The target is an HSF-type DNA-binding domain-containing protein from Brassicaceae.

Target sequence: MEARVVSLSPNRMANSFPRGLPSFYIRVYQIVDDPSLDPIISWSKSNNSFIVWKLREFYKEIVLKSAEFDRCFSRFFYNIHRHGFKRIKGPPGILEFGHENFVRGQPQLLRKMMVKTRLEKLEKKRAKSRARKDRVNVEHLLENLQI

Starting binder sequence: SEEEENKRLYERAVQLIIALVEDGMKDEADKKELKEIMRQLAKRDLDKFYLVKNNYEILLGDQ

The predicted pose of the binder on its target:
């Protein structure tokens, strides 16, 4: 069924995004896939993660210049986390984030990423009740961060 | 105003997080300042405290 149309237009598969995606998935895929940005942010060798090589430049040249990312450092990385990206441990000085369905050349897989992420959030929501925050042991929280 | 000072503390915390990512968590003065800012935010603006805490965990956790 799908093979009939796609095999006639091989280049279209590389740029086709699924319908119904939050624009954040599309924007992240596009900046990672843009070769002009490779000195700052690029695909990893695994092809299912991206690396931020120059975090300050990423912030100044990409996040602050984009209304889609609310021009806000903290909201960008919070949204990375909320959209299902996982940090991959690596050498100091660089950041790497990925997901099994965030794949170079296969933007159609982003729907699977979205669905898995939403299901995981629903399961966490059912397992967790509303948290009370009026008495927080700040020193304990700070110690757990190992600053 | 208090809101302006809380925003300044938040923005400084973000800059410290960026610096600590870049240097690999080596600057002890930056770590100490970040911890103090987070302590202040926890008393003054809990929403900003959790924004900084979440950012730290995502970017620097387990490092």
């Amino acid at each position: 069924m799908e093979a009939r149309v796609v095999s006639l237009s091989p280049n279209r598969m590389a740029n086709s995004f699924p319908r119904g995606l939050p624009s954040f998935y599309i924007r992240v895929y596009q900046i990672v896939d843009d070769p002009s940005l490779d000195p700052i942010i690029s695909w990893s060798k695994s092809n299912n993660s991206f690396i931020v090589w120059k975090l300050r430049e990423f912030y100044k040249e990409i996040v602050l210049k984009s209304a889609e990312f609310d021009r806000c450092f903290s909201r960008f990385f919070y949204n990375i986390h909320r959209h299902g990206f996982k940090r991959i441990k690596g050498p100091p000085g660089i950041l790497e984030f990925g997901h099994e369905n965030f794949v170079r050349g296969q933007p159609q897989l982003l729907r699977k990423m979205m669905v898995k992420t939403r299901l995981e959030k629903l399961e966490k929501k059912r397992a967790k009740s509303r948290a009370r925050k009026d008495r927080v042991n700040v020193e304990h929280l700070l110690e757990n961060l190992q600053i | 105003s208090e809101e302006e000072e809380n925003k300044r503390l938040y923005e400084r915390a973000v800059q410290l997080i960026i610096a600590l990512v870049e240097d690999g968590m080596k600057d002890e003065a930056d770590k100490k300042e970040l911890k103090e800012i987070m302590r202040q935010l926890a008393k003054r603006d809990l929403d900003k405290f959790y924004l900084v805490k979440n950012n730290y965990e995502i970017l620097l956790g387990d490092q």

All structures and outcomes here come from a structural model, so they are plausible predictions that no experiment has checked.

## Leucine at position 35

What does K35L do to the starting design, our first reference (the best design so far)? The binder's Lys35, in helix 2, rests against the target's Leu142.

The edit is predicted to be neutral, and the reference stays. Leu35 finds no lasting partner, and the binder's Met38, Ala42 and Phe49 lose contacts with the same target helix, apparently at little cost.

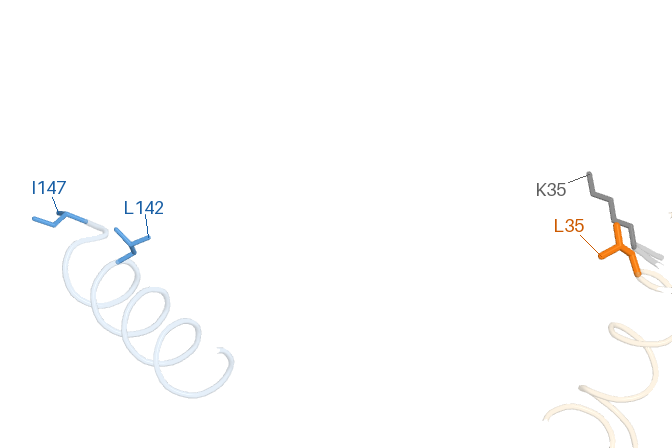
K35L near the target's Leu142 and Ile147, with the old side chain in gray, the new one in orange and target residues in blue. Each close-up shows one of several predicted models, with close polar atoms joined by dashes; the text follows the consensus of the predictions, so the two can differ.

## Isoleucine in the loop

How does G24I fare? The binder's Gly24 lies in the loop after helix 1 and only grazes the target's Pro92.

The modelled interface deteriorates sharply. Ile24 makes no stable contact, and hydrogen bonds vanish from the binder's Val21, Tyr56 and Ile58 to the target's Gly93, Leu145 and Arg87, respectively. Glycine allows backbone angles that other residues resist, so replacing it may distort the turn and shift the whole binder.

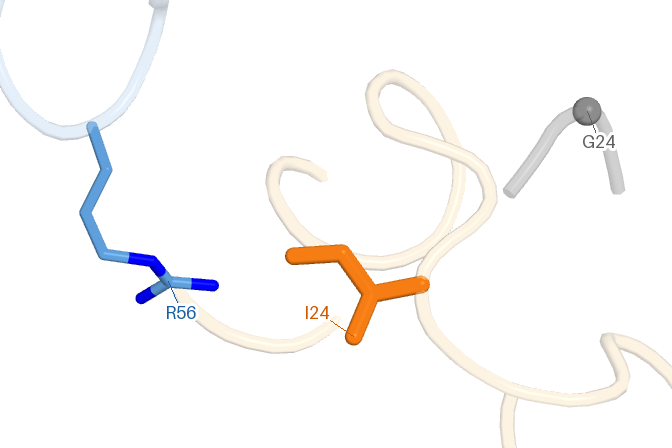
G24I with the target's Arg56, showing the old binder laid onto the new pose.

## Two positions in helix 3

What comes of D47E+L51M? Neither Asp47 nor Leu51, both in the binder's helix 3, has a steady hold on the target.

The pair outperforms the reference in silico and is carried forward. Glu47 brushes the target's Arg75, while Met51 settles against the target's Ser74. Both new side chains are longer, which probably lets them reach surface their predecessors missed. Since they arrive together, neither can take the credit alone.

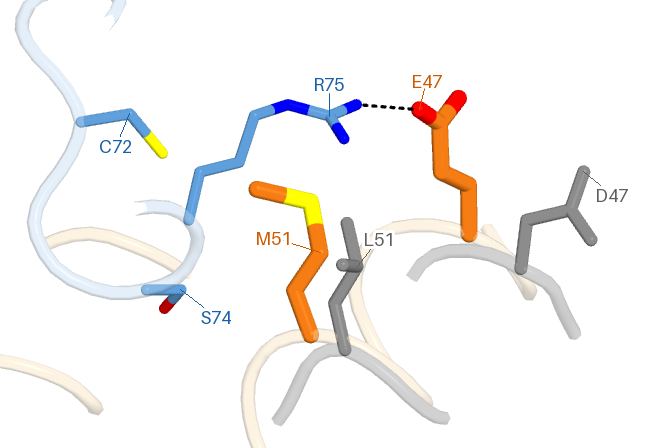
D47E+L51M beside the target's Cys72, Ser74 and Arg75.

## Charges at positions 15 and 39

What happens with Q15E+R39L? The binder's Gln15, in helix 1, hydrogen-bonds to the target's Arg56. The binder's Arg39, in helix 2, forms a salt bridge with the target's Glu139 and leans on its Leu142.

The modelled interface holds level, and neither edit is kept. Glu15 makes a salt bridge to Arg56, while Leu39 retains the Leu142 contact but cannot pair with Glu139. The gain and loss may cancel, or each may simply matter little.

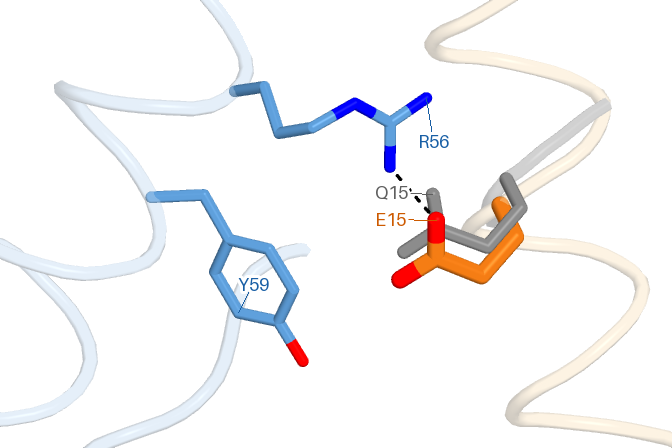
Q15E, from the paired edit, with the target's Arg56 and Tyr59.

## Positions 21 and 49

How does the design respond to V21D+F49V? The binder's Val21, in helix 1, nestles against the target's Leu55 and Leu95 and shares a backbone hydrogen bond with its Gly93. The binder's Phe49, in helix 3, lies against the target's Leu141.

The pair is predicted to be strongly deleterious. The model can no longer place the binder reliably, so there are no new contacts to read. Aspartate would put a charge among leucines, and valine has much less nonpolar surface than phenylalanine. Either change could be responsible.

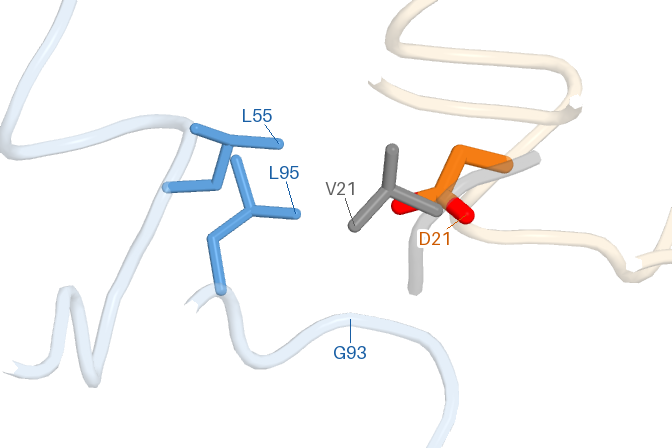
V21D, from the paired edit, with the target's Leu55, Gly93 and Leu95.

## Arginine at position 31

Does K31R make a difference? The binder's Lys31, in helix 2, touches Ile147 at the end of the target chain.

In silico it performs much like the reference and is not adopted. Arg31 keeps that contact and adds a hydrogen bond to the Ile147 backbone, while the binder's Gln63 picks up contacts with the target's Arg87 and Lys89. Chain ends are often mobile and exposed to water, which may limit the value of a bond there.

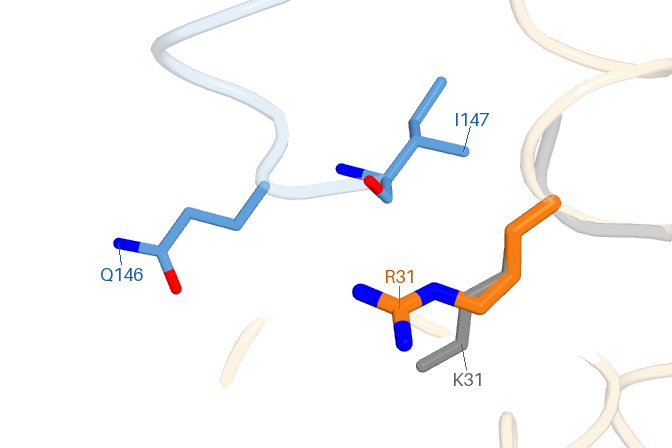
K31R next to the target's Gln146 and Ile147.

## Arginine at position 35

What about the same swap one turn along, K35R? In the current reference, the binder's Lys35 lies against the target's Ile147.

The predicted effect is neutral, so lysine stays. Arg35 touches both Leu142 and Ile147 of the target and hydrogen-bonds to the Ile147 backbone. Elsewhere, the binder's Asn55 loses its hydrogen bond to the side chain of the target's Ser74. With leucine also making little difference, position 35 seems to bear little load.

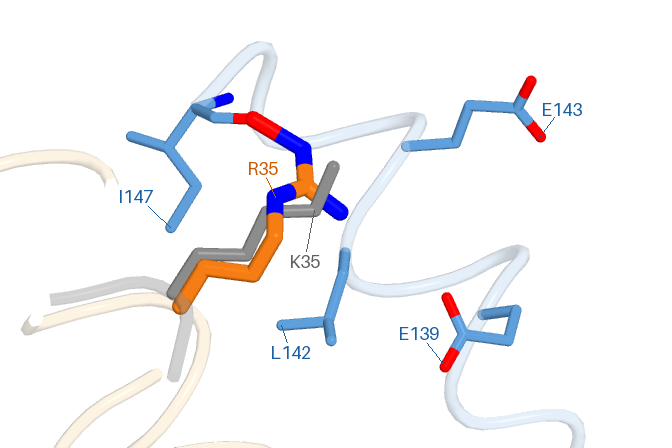
K35R among the target's Glu139, Leu142, Glu143 and Ile147.

## Two positions in helix 2

Where does K35L+A42K lead? Along the binder's helix 2, Lys35 meets the target's Ile147 and Ala42 meets its Val138.

The modelled interface comes out about even, and the reference stands. Neither new side chain keeps a stable contact. The binder's Met38 also lets go of the target's Leu142 and Leu145, and the binder's Val21 of the target's Leu95. These losses do not explain the unchanged result, though they suggest that helix 2 has some slack.

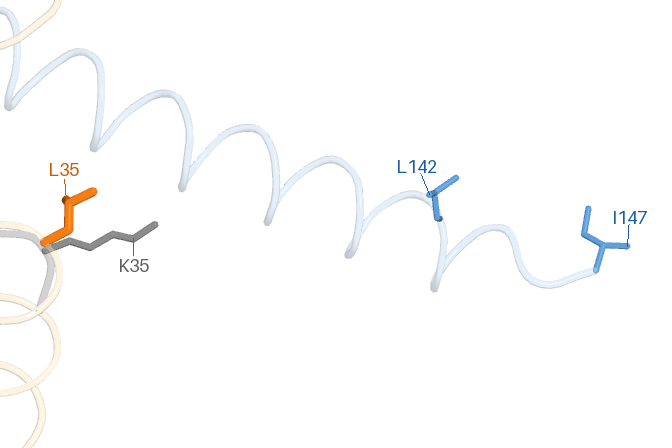
K35L, from the paired edit, with the target's Leu142 and Ile147.

## Leucine at position 38

What is the effect of M38L? The binder's Met38, in helix 2, sits against the target's Leu142 and Leu145.

This edit is predicted to be beneficial and joins the reference. Leu38 holds only the Leu142 contact. Farther away, the binder's Gln63 meets the target's Arg87, and the binder's Asn55 loses its bond to the side chain of the target's Ser74. The contacts offer no clear reason for the gain. Leucine is less flexible than methionine and suits helices well, so it may present a steadier nonpolar surface.

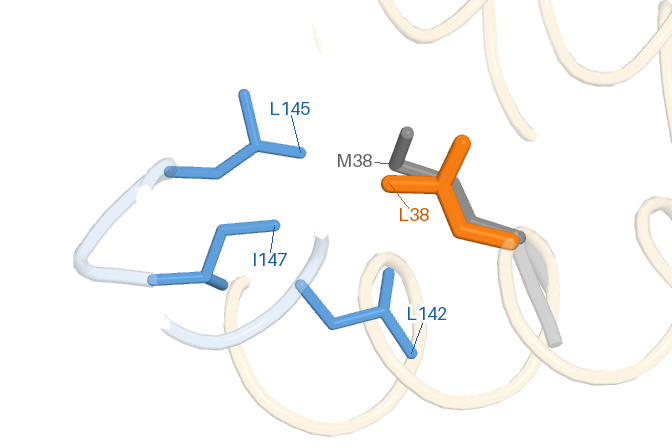
M38L facing the target's Leu142, Leu145 and Ile147.

## Leucine in the loop

How does G24L compare with the reference? The binder's Gly24 still makes only glancing contact with the target's Pro92.

The variant underperforms in silico, and glycine stays. Leu24 has no steady partner. The binder's Glu22 gains backbone contacts with the target's Leu55 and Arg56, while the binder's Gln63 leaves the target's Arg87. Both bulky replacements point to a turn that prefers glycine. Leucine may cost less than isoleucine because it branches farther from the backbone.

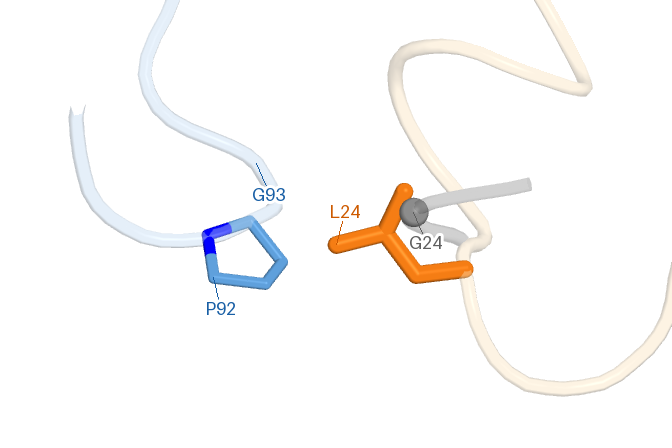
G24L near the target's Pro92 and Gly93.

## Glutamate at position 15

What does Q15E do on its own? The binder's Gln15 offers an uncharged hydrogen bond to the target's Arg56.

The edit is predicted to be neutral and is left behind. Glu15 again makes a salt bridge with Arg56. That arginine already pairs with the binder's Glu22, so a second negative charge may add little once the cost of shedding water is paid.

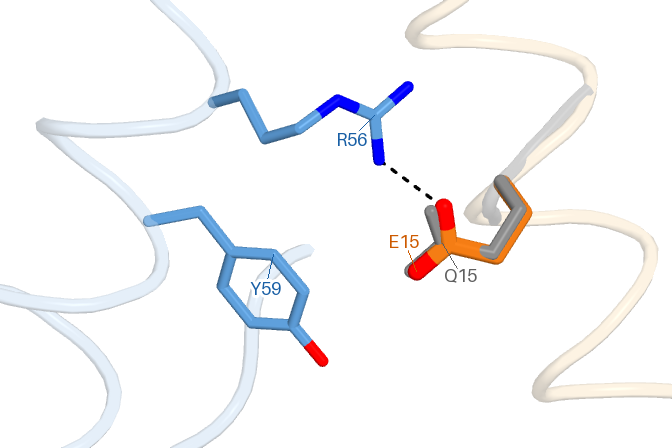
Q15E with the target's Arg56 and Tyr59.

## Positions 22 and 55

What follows from E22F+N55H? The binder's Glu22, in helix 1, forms that salt bridge with the target's Arg56. The binder's Asn55, in helix 3, touches the target's Phe73 and Ser74 and hydrogen-bonds to the Ser74 backbone.

The variant badly underperforms in silico, and no trustworthy pose emerges. Phenylalanine cannot supply the charge pair, and a histidine ring may be too large for the space by Phe73. The two effects cannot be separated here.

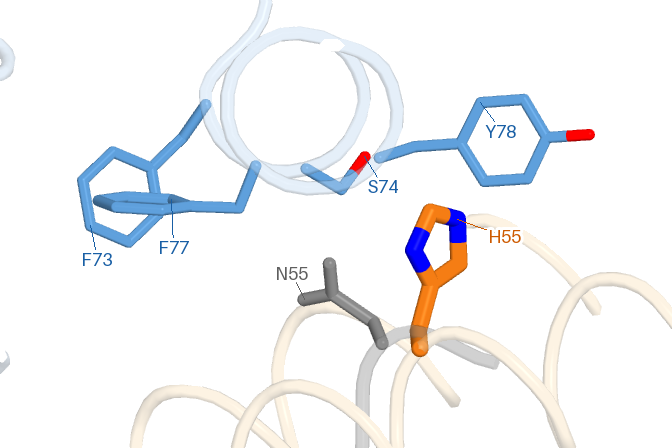
N55H, from the paired edit, with the target's Phe73, Ser74, Phe77 and Tyr78.

## Positions 17 and 55

How does I17T+N55Y turn out? The binder's Ile17, in helix 1, just reaches the target's Phe73, while the binder's Asn55 sits against the target's Phe73 and Ser74.

The prediction is strongly deleterious, again leaving the binder's placement uncertain. A second ring at position 55 fits the idea of crowding. However, threonine at position 17 is more polar and less suited to a helix, and could unsettle the binder's own fold.

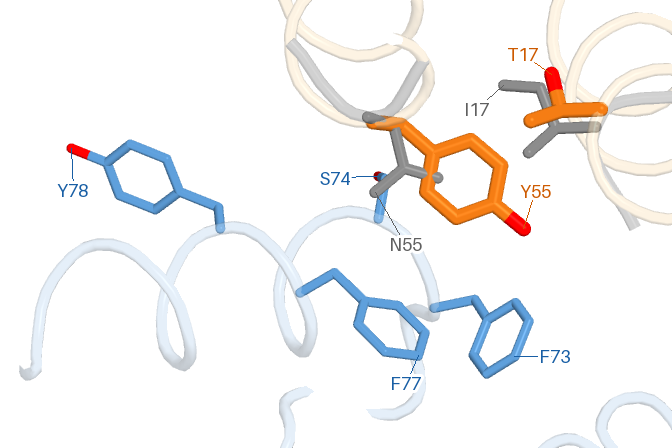
I17T+N55Y with the target's Phe73, Ser74, Phe77 and Tyr78.

## Threonine at position 55

What does N55T bring? The binder's Asn55 lies by the target's Phe73 and Ser74, bonding to the serine's backbone.

The modelled interface improves, and this variant becomes the reference. Thr55 keeps the Phe73 contact and hydrogen-bonds to the Ser74 side chain instead. Threonine carries both a methyl group and a hydroxyl in a compact frame, which probably suits a tight spot between an aromatic ring and a serine.

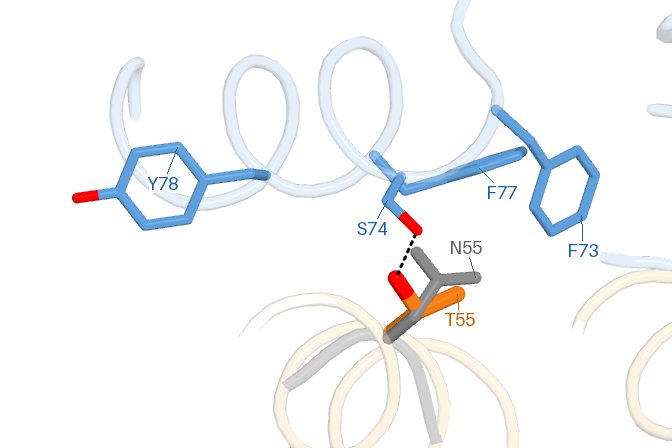
N55T beside the target's Phe73, Ser74, Phe77 and Tyr78.

## Tryptophan at position 15

Does Q15W change the picture? The binder's Gln15 still has its hydrogen bond to the target's Arg56.

The computed result is essentially unchanged, so glutamine remains. Trp15 gives up the bond and spreads over the target's Arg56, Tyr59 and Lys60. Since glutamine, glutamate and tryptophan perform alike, this is probably a roomy edge of the interface.

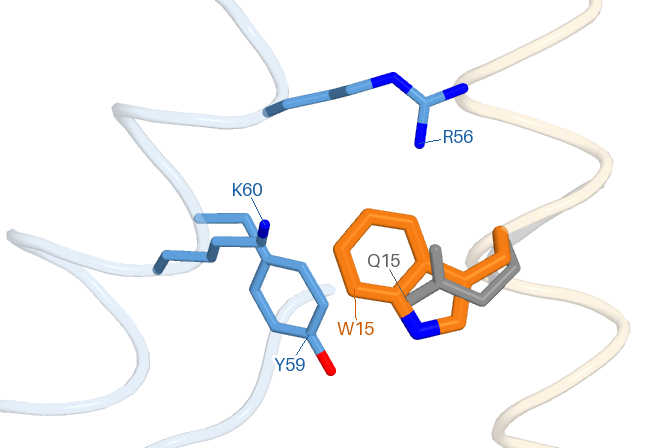
Q15W with the target's Arg56, Tyr59 and Lys60.

## Positions 18 and 39

What results from I18E+R39Y? The binder's Ile18, in helix 1, is surrounded by the target's Leu55, Arg56, Tyr59 and Phe73. The binder's Arg39 pairs with the target's Glu139 and touches its Leu142.

The modelled interface deteriorates severely, and the reference stays. Glu18 retains only Leu55 and Phe73, and Tyr39 only Leu142. The binder's Gln15 and Glu22 both release the target's Arg56, and the binder's Glu57 leaves the target's Leu145. Burying a charge at position 18 is the likelier cause, since Arg39 was replaced earlier without net harm, but neither edit is tested alone.

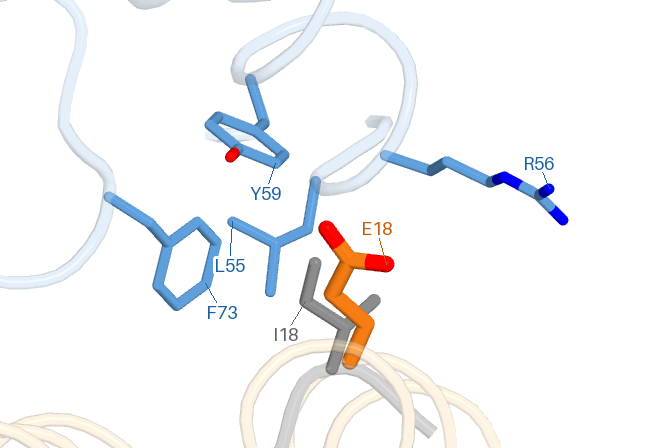
I18E, from the paired edit, among the target's Leu55, Arg56, Tyr59 and Phe73.

## What this target wants

The best design carries M38L+D47E+L51M+N55T. It far outperforms the starting binder in silico, and its interface is predicted with confidence.

Final binder sequence: SEEEENKRLYERAVQLIIALVEDGMKDEADKKELKEILRQLAKRDLEKFYMVKNTYEILLGDQ

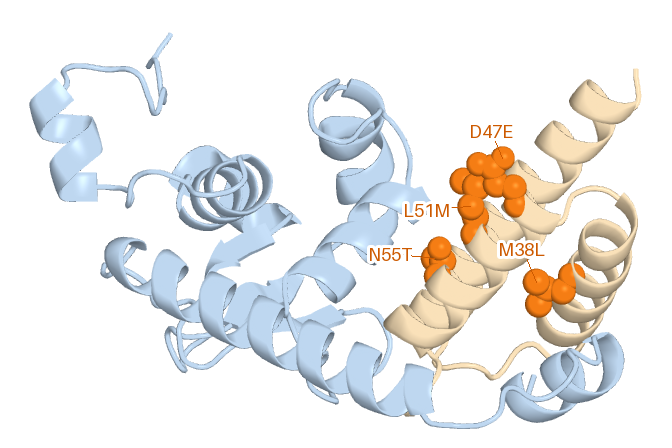
The final complex, with the target in pale blue, the binder in pale orange and side chains that differ from the start as orange spheres.

The predictions favor a nonpolar center. The binder's Val14, Ile18, Val21, Ile58 and Leu59 cover a patch that includes the target's Leu55, Tyr59, Phe73, Phe77, Leu95 and Phe97, although positions 14, 58 and 59 were never varied. On a second patch, the binder's Leu38, Phe49 and Tyr56 meet the target's Leu142, Leu141 and Leu145, respectively, with leucine preferred to methionine at position 38.

Around the target's Ser74, the model favors a compact threonine at binder position 55, along with Glu47 and Met51 as a pair. The binder's Glu22 and Arg39 supply salt bridges to the target's Arg56 and Glu139, though the latter looks dispensable. Binder positions 15, 31 and 35 accept the replacements tried, with no predicted reward for extra contacts.

The predictions argue most directly against bulky replacements for the binder's Gly24. They also disfavor negative charges at binder positions 18 and 21 and rings at position 55, though those warnings rest on paired edits.